Interviewer: A helical tyrosine stands out at the binding site of our target, a DUF3997 domain-containing protein from Flavobacterium.

The target sequence is: MFISFVSCDPYDNRLTIINRTNLSLVISDRLWSKDTSIYNNKIAIDNFEFYEYQVLPYSSKKITTSGSWDRGFKNDTLVILIYNKEAILKKRVEKPSENYDIEQIIYVSRNYIKKNDWKINVNPKKTSKIVRL

The starting design, a 64-residue minibinder, is: MSELERKAMAVVRRALAGEDMSEEELHEGIKILDKFYLKTKDERVKRKLDQAALIIDRRLKALN

Folding the sequences together gives this model.
């Protein structure tokens, strides 16, 4: 009997981001942040998300988190932040002390993500950067 | 070919080949790659810049 399969993988790769835009995206989440402000993600992006969580134009990518995505739900809602890679790079050059501009904020219900097999489509931004799924 | 492009493509070549790079060279290299990313219009070059930058970032993180 394999007791090792009871140890569980400490990573969760269920989430898939499908980029339906012509932008290179950087994906960020609030899973491990104690800061409730959605505008204070610069440290997380600069330290690990920028290169690891890029999604090329018109491509998809599994976004892996340590532990479980289930820890990130508050009021049955998960928050995914979408950044424009070129906007981040320009900000680093022009105003390096400032936080990055968020391209979209996606509020995903637990019900939606289960029904959609943990896939989130990122579409071109329309009039609002807020997306509720 | 501009000086920035020449430097960036040299960084790409070294990173992809697994050449030894000091911590200072890794830090400078990733800055050069990001700077050229903003200037190039060639998507194939951007993909090479992405690949090299990821390699360098992972090496920097392994150093603590």
């Amino acid at each position: 009997m394999f007791i090792s399969f009871v140890s569980c993988d400490p990573y969760d790769n269920r989430l898939t981001i499908i980029n339906r835009t012509n932008l290179s995206l950087v994906i960020s989440d609030r899973l491990w942040s104690k800061d409730t402000s959605i505008y204070n993600n610069k440290i997380a992006i600069d330290n690990f998300e920028f290169y690891e969580y890029q999604v090329l134009p018109y491509s998809s990518k599994k976004i892996t988190t340590s532990g479980s995505w289930d820890r990130g739900f508050k009021n049955d809602t998960l928050v995914i932040l979408i950044y424009n890679k070129e906007a981040i790079l320009k900000k680093r050059v022009e105003k390096p002390s400032e936080n990055y501009d968020i391209e979209q904020i996606i509020y995903v219900s637990r019900n939606y993500i289960k029904k959609n097999d943990w896939k989130i489509n990122v579409n071109p931004k329309k009039t609002s950067k807020i997306v509720r799924l | 070919m501009s000086e920035l492009e020449r430097k960036a493509m040299a960084v790409v070549r070294r990173a992809l080949a697994g050449e030894d790079m000091s911590e200072e060279e890794l830090h400078e290299g990733i800055k050069i790659l990001d700077k050229f990313y903003l200037k190039t219009k060639d998507e194939r070059v951007k993909r090479k810049l992405d690949q090299a930058a990821l390699i360098i970032d992972r090496r920097l993180k392994a150093l603590n």

How do they meet?

Designer: That tyrosine, the target's Tyr51, lies against the binder's second and third helices. The second also covers the target's Leu89, while the third forms salt bridges with its Glu52, Lys85 and Glu86. All structures and binding outcomes here are computed predictions, not measurements.

Interviewer: Is changing the binder's lysine 61 to alanine an improvement or a regression?

Designer: A predicted regression, so the starting design remains the incumbent, our best so far. Lys61, in the third helix, hydrogen-bonds to the backbone of the target's Asn47 and rests against its Phe48. Alanine is too short for either contact and only grazes the target's Glu49, which may explain the decline.

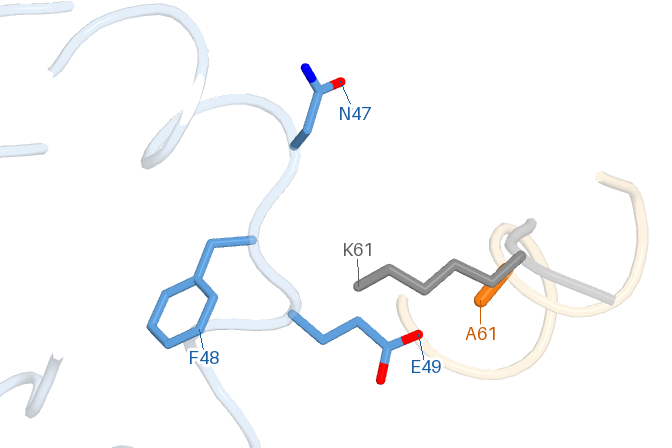
Lysine 61 to alanine, with the old side chain in gray, the new one in orange, and target residues Asn47, Phe48 and Glu49 in blue. Each close-up shows one of several predicted models, with close polar atoms joined by dashes; the text goes by what most predictions agree on, which may be fewer bonds.

Interviewer: What does aspartate 57 to tyrosine do to the strength of the complex?

Designer: It is predicted to strengthen it, and this variant becomes the incumbent. The aspartate, on the third helix, touches the target's Tyr51 but sits near its negatively charged Glu52. Tyrosine packs against both, and against the target's Asn47. Less repulsion and more contact probably outweigh losses elsewhere, including the polar bonds from binder Asp34 to target Tyr51 and Arg92.

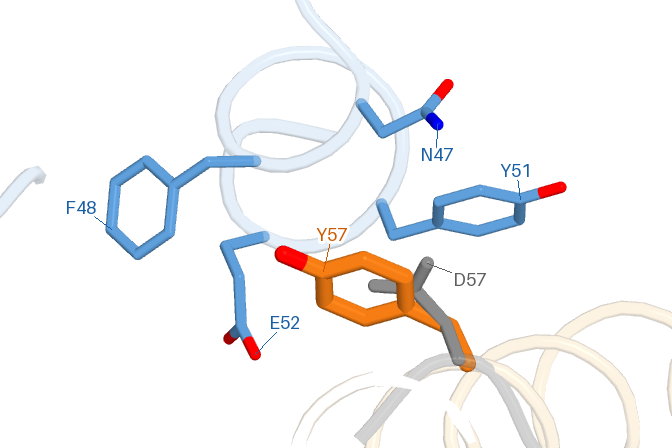
Aspartate 57 to tyrosine, with target residues Asn47, Phe48, Tyr51 and Glu52.

Interviewer: Is complex formation favored or disfavored by alanine 53 to leucine?

Designer: Disfavored, in the prediction. In the incumbent this third-helix alanine only brushes the target's Tyr51, and leucine does no more. The contacts don't explain the loss.

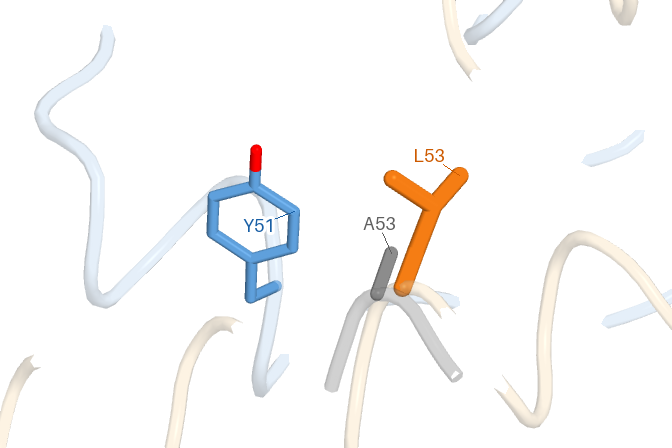
Alanine 53 to leucine, with the target's Tyr51.

Interviewer: If we change tyrosine 37 to tryptophan, should we expect the binder to improve?

Designer: No, expect no meaningful difference, so tyrosine stays. From the second helix, either ring lies against the target's Lys85, Glu86 and Leu89. Tryptophan gives up a hydrogen bond to the target's Ser24, and binder Lys46 loses its salt bridge, but binder Tyr57 gains contact with target Phe48. The gains and losses may cancel.

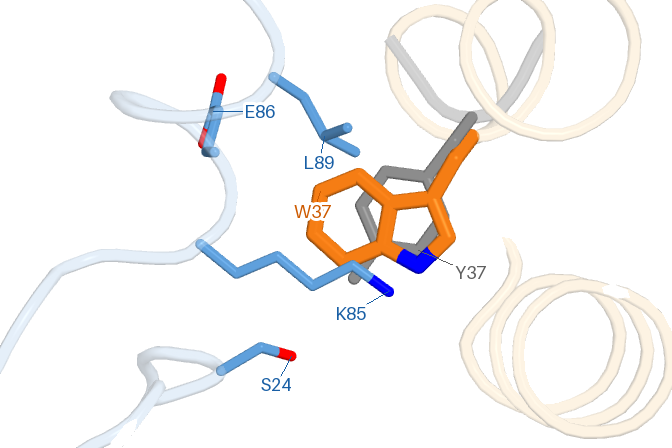
Tyrosine 37 to tryptophan, with target residues Ser24, Lys85, Glu86 and Leu89.

Interviewer: Which binds more tightly, the arginine 58 to lysine variant or the incumbent?

Designer: Neither; their predicted binding is equivalent, and arginine stays. On the third helix it forms a salt bridge with the target's Glu52, which lysine hardly reaches. That suggests the close pairing adds little, at least while a positive charge remains.

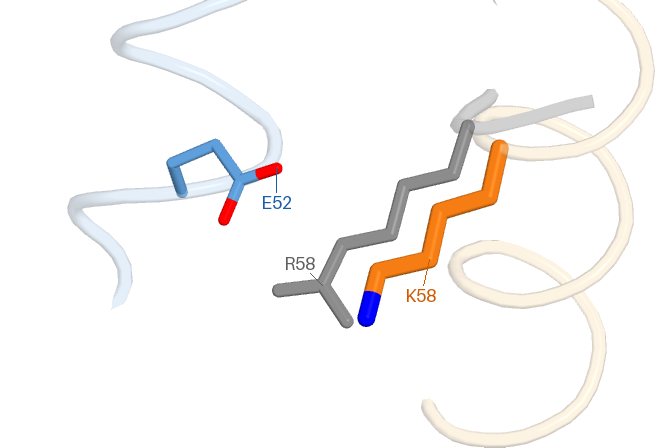
Arginine 58 to lysine, with the target's Glu52.

Interviewer: Take arginine 47 to glutamine together with aspartate 50 to asparagine: better, worse or a tie?

Designer: Far worse, as modelled. Both changes remove a charge from the third helix. Glutamine keeps arginine's contact with the target's Leu56, while asparagine reduces the salt bridge with its Lys85 to a hydrogen bond. This variant alone cannot divide the blame.

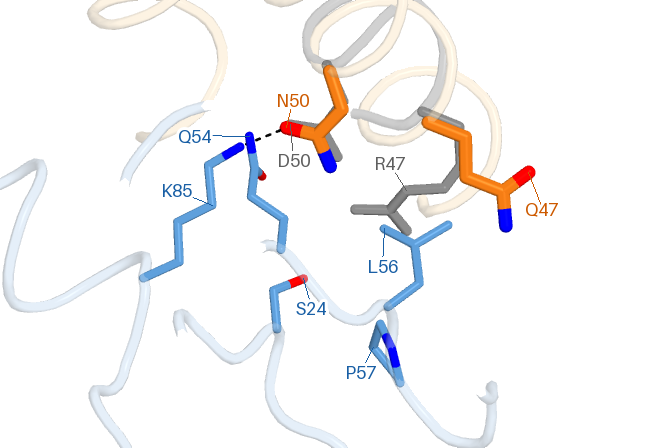
Arginine 47 to glutamine and aspartate 50 to asparagine, with target residues including Gln54, Leu56 and Lys85.

Interviewer: Is leucine 38 to tyrosine an improvement or a regression over the incumbent?

Designer: A large predicted regression. Leucine, on the second helix, nestles against the target's Leu89, Lys90 and Val93. With tyrosine the binder adopts a different pose, and the new ring meets the target's Asn47, Phe48 and Glu49 instead. The original patch probably suits a compact hydrophobic side chain better than a long ring with a polar tip.

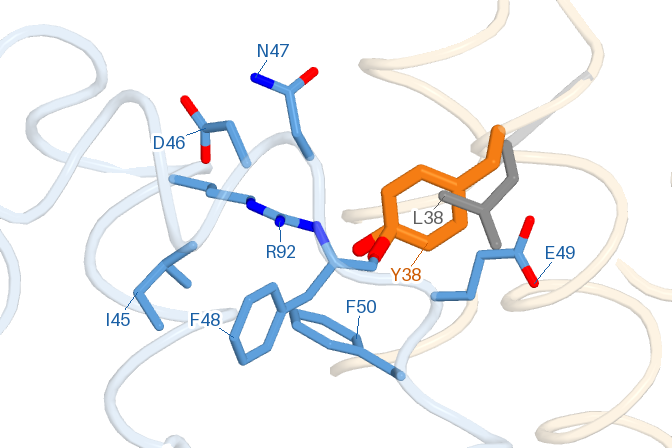
Leucine 38 to tyrosine, with the old binder laid onto the new pose and target residues including Asn47, Phe48 and Glu49.

Interviewer: How does arginine 58 to tryptophan affect the strength of the complex?

Designer: It is predicted to weaken it. The ring lies against the target's Glu52 without offering an opposite charge, and binder Tyr57 loses contact with target Asn47. Since lysine is tolerated here, either the lost charge or the added bulk could be responsible.

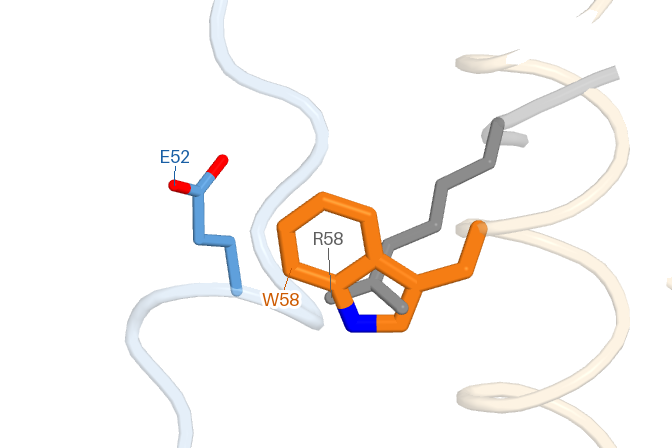
Arginine 58 to tryptophan, with the target's Glu52.

Interviewer: Does arginine 47 to tryptophan favor or disfavor complex formation?

Designer: It strongly disfavors it, by the prediction. Arginine rests on the target's Leu56, whereas tryptophan scarcely meets it. A hydrophobic neighbor doesn't guarantee that an aromatic will fit, and the rigid ring may be unable to follow arginine's flexible path.

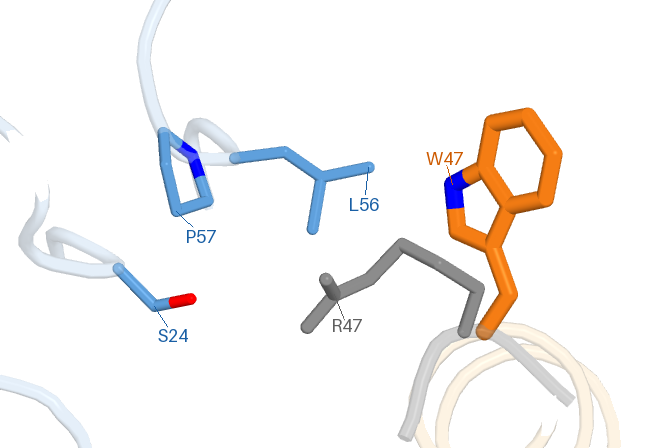
Arginine 47 to tryptophan, with target residues Ser24, Leu56 and Pro57.

Interviewer: Should we expect an improvement from alanine 53 to tryptophan?

Designer: No, expect a steep decline. Alanine lightly touches the target's Tyr51, but the variant has no reliable placement on the target, so its contacts can't be read. Together with the leucine result, this suggests little room for bulk here.

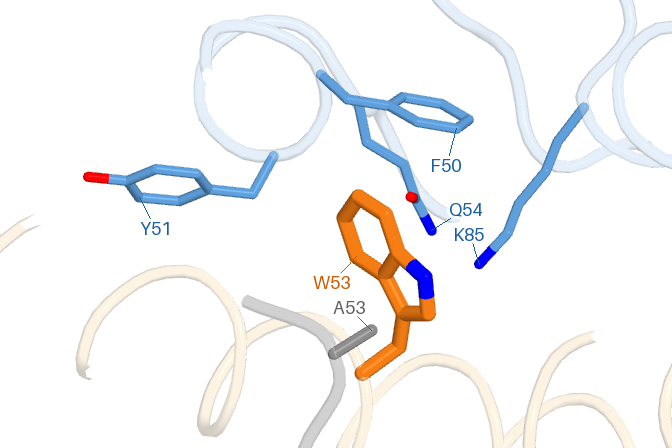
Alanine 53 to tryptophan, with target residues Phe50, Tyr51, Gln54 and Lys85.

Interviewer: Compare aspartate 50 to asparagine, on its own, with the incumbent. Which binds more tightly?

Designer: The incumbent, by a wide predicted margin. Asparagine is nearly the same shape and still hydrogen-bonds to the target's Lys85, but the salt bridge is gone, so the charge appears to be what counts. This change could account for the earlier pair's decline, though that doesn't show glutamine at binder position 47 to be harmless.

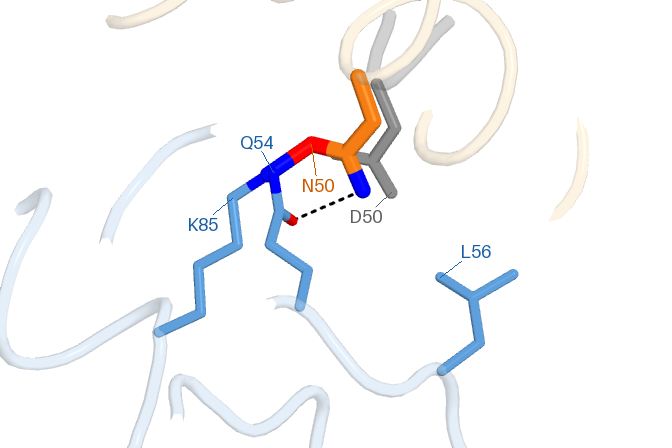
Aspartate 50 to asparagine, with target residues Gln54, Leu56 and Lys85.

Interviewer: Would you call arginine 47 to lysine better, worse or a tie?

Designer: Worse, as computed. Lysine keeps the charge and the contact with the target's Leu56, yet the binder's Tyr37 and Lys46 both lose hold of the target's Glu86. Arginine's longer reach or flat tip may help seat this region.

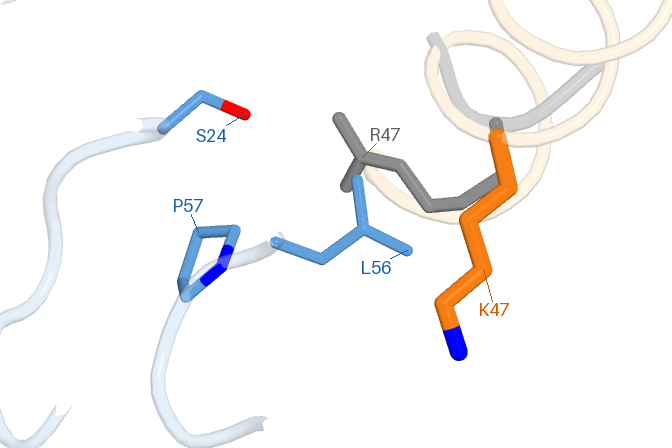
Arginine 47 to lysine, with target residues Ser24, Leu56 and Pro57.

Interviewer: For binding, is lysine 46 to glutamate a step forward or back?

Designer: A long step back, in the prediction. Lys46, on the third helix, forms a salt bridge with the target's Glu86. Glutamate would bring like charges together, a plausible reason why no dependable pose emerges.

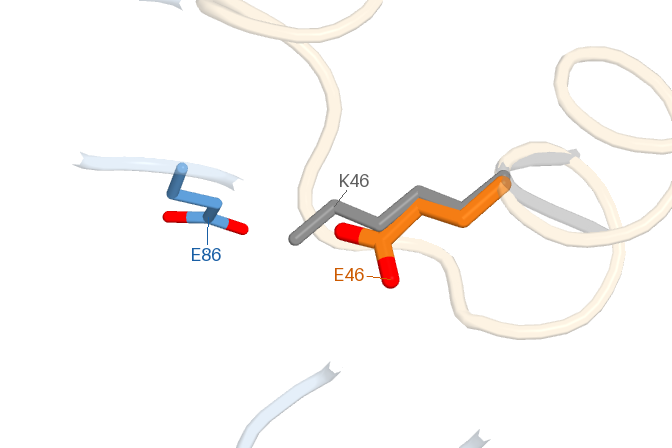
Lysine 46 to glutamate, with the variant laid onto the earlier design's pose and the target's Glu86 drawn.

Interviewer: And what does lysine 46 to glycine do to the complex?

Designer: It is predicted to weaken it greatly, and the pose is again uncertain. Glycine neither pairs with the target's Glu86 nor repels it, so repulsion cannot explain both results. Losing the positive side chain may be the common cause, though glycine can also destabilize a helix.

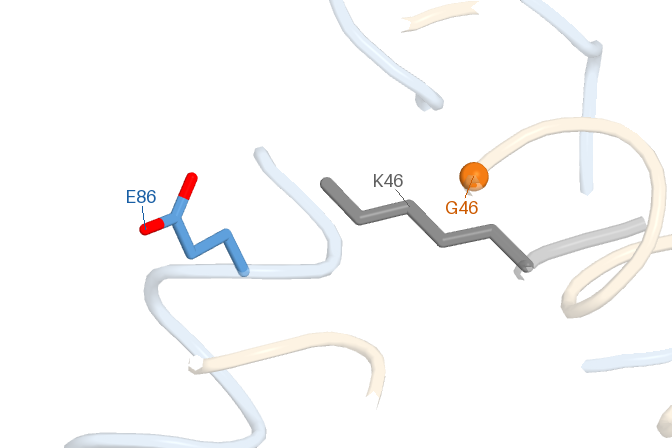
Lysine 46 to glycine, with the target's Glu86.

Interviewer: Is binding favored or disfavored by aspartate 34 to alanine?

Designer: Favored, as modelled, making this the incumbent. The second-helix aspartate, without its original polar partners since the change at binder position 57, sits against the target's Leu89. Alanine just skims that leucine and the target's Val93. Removing an unpaired charge from a hydrophobic surface probably helps, as may alanine's preference for helices. Binder Tyr57 also gains a hydrogen bond to the backbone of target Asn47.

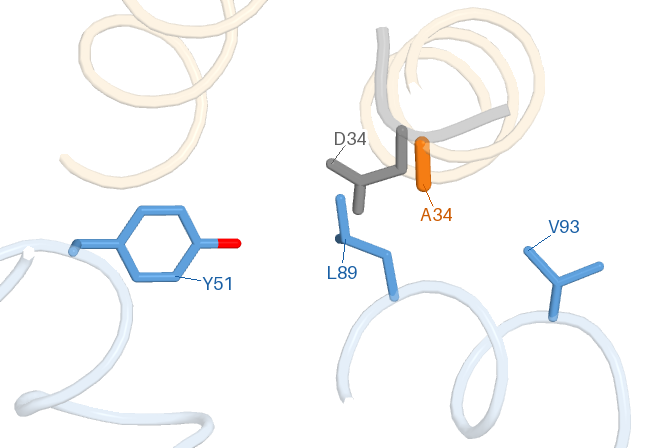
Aspartate 34 to alanine, with target residues Tyr51, Leu89 and Val93.

Interviewer: If we combine tyrosine 37 to tryptophan with lysine 61 to glutamate, should the binder improve?

Designer: Yes, improvement is expected, and both changes are kept. The pose shifts. Tryptophan retains the target's Lys85 and Leu89 but leaves its Glu86. Binder Lys61 by now only grazes the target's Asn47 and Phe48, and glutamate is similarly marginal beside its Ile43 and Asn47. Binder Arg47 moves from target Leu56 to Tyr51, and binder Lys46 loses its salt bridge. Tryptophan alone ties in an earlier background and glutamate is never tried alone, so neither can take the credit.

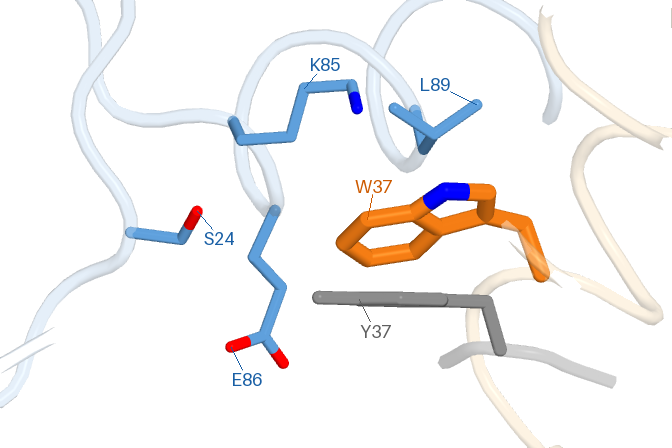
Tyrosine 37 to tryptophan, with target residues Ser24, Lys85, Glu86 and Leu89.

Interviewer: Which holds the target more tightly, the lysine 31 to glutamine variant or the incumbent?

Designer: The incumbent is predicted to, by far. This second-helix lysine makes only glancing contact with the target's Arg92, Val93 and Pro96, yet with glutamine there is no trustworthy pose. Those light contacts don't explain so large a loss.

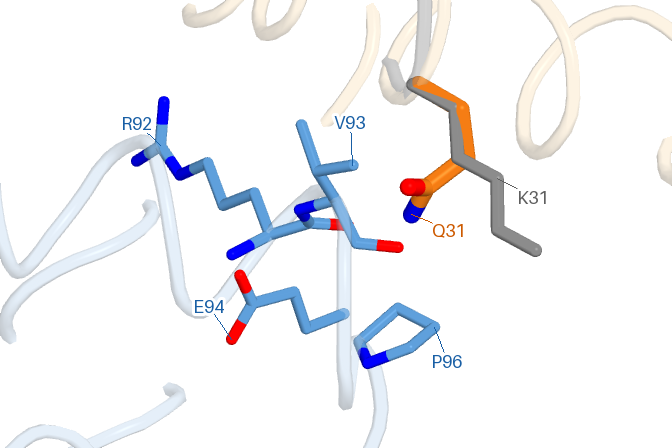
Lysine 31 to glutamine, with the variant laid onto the earlier design's pose and target residues Arg92, Val93, Glu94 and Pro96.

Interviewer: Which design is best overall?

Designer: The one combining aspartate 34 to alanine, tyrosine 37 to tryptophan, aspartate 57 to tyrosine and lysine 61 to glutamate. It is predicted to bind far better than the start, with a confidently modelled interface.

Its sequence is: MSELERKAMAVVRRALAGEDMSEEELHEGIKILAKFWLKTKDERVKRKLDQAALIIYRRLEALN

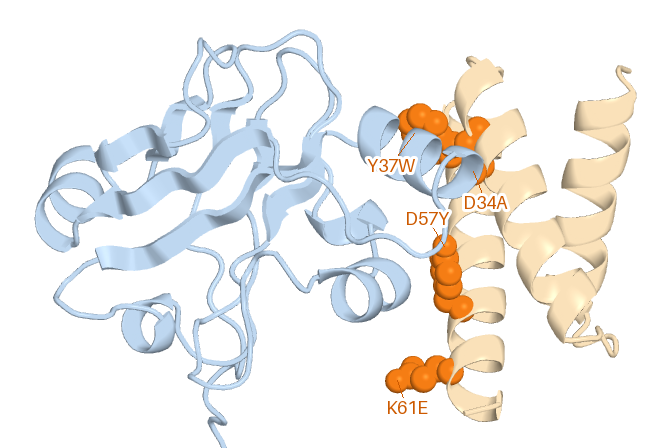
The whole final complex, with the target in pale blue, the binder in pale orange and the side chains that differ from the start as orange spheres.

Interviewer: So what does this target want from a binder?

Designer: The predictions favor a largely hydrophobic second-helix face over the target's Leu89, with alanine at binder position 34, an aromatic at 37 and leucine at 38. On the third helix they favor a negative Asp50 paired with the target's Lys85, and Tyr57, which ends up against the target's Asp46 and hydrogen-bonded to its Arg92. They also prefer arginine at binder position 47, a small residue at 53 and a positive one at 58. The binder's Lys31 and Lys46 are worth keeping, although the final contacts don't show why, and its Glu61 is supported only alongside Trp37.

They argue against bulky rings at binder positions 38, 47, 53 and 58, against aspartate at 57 or, once that is tyrosine, at 34, and against neutralizing the charge at 50.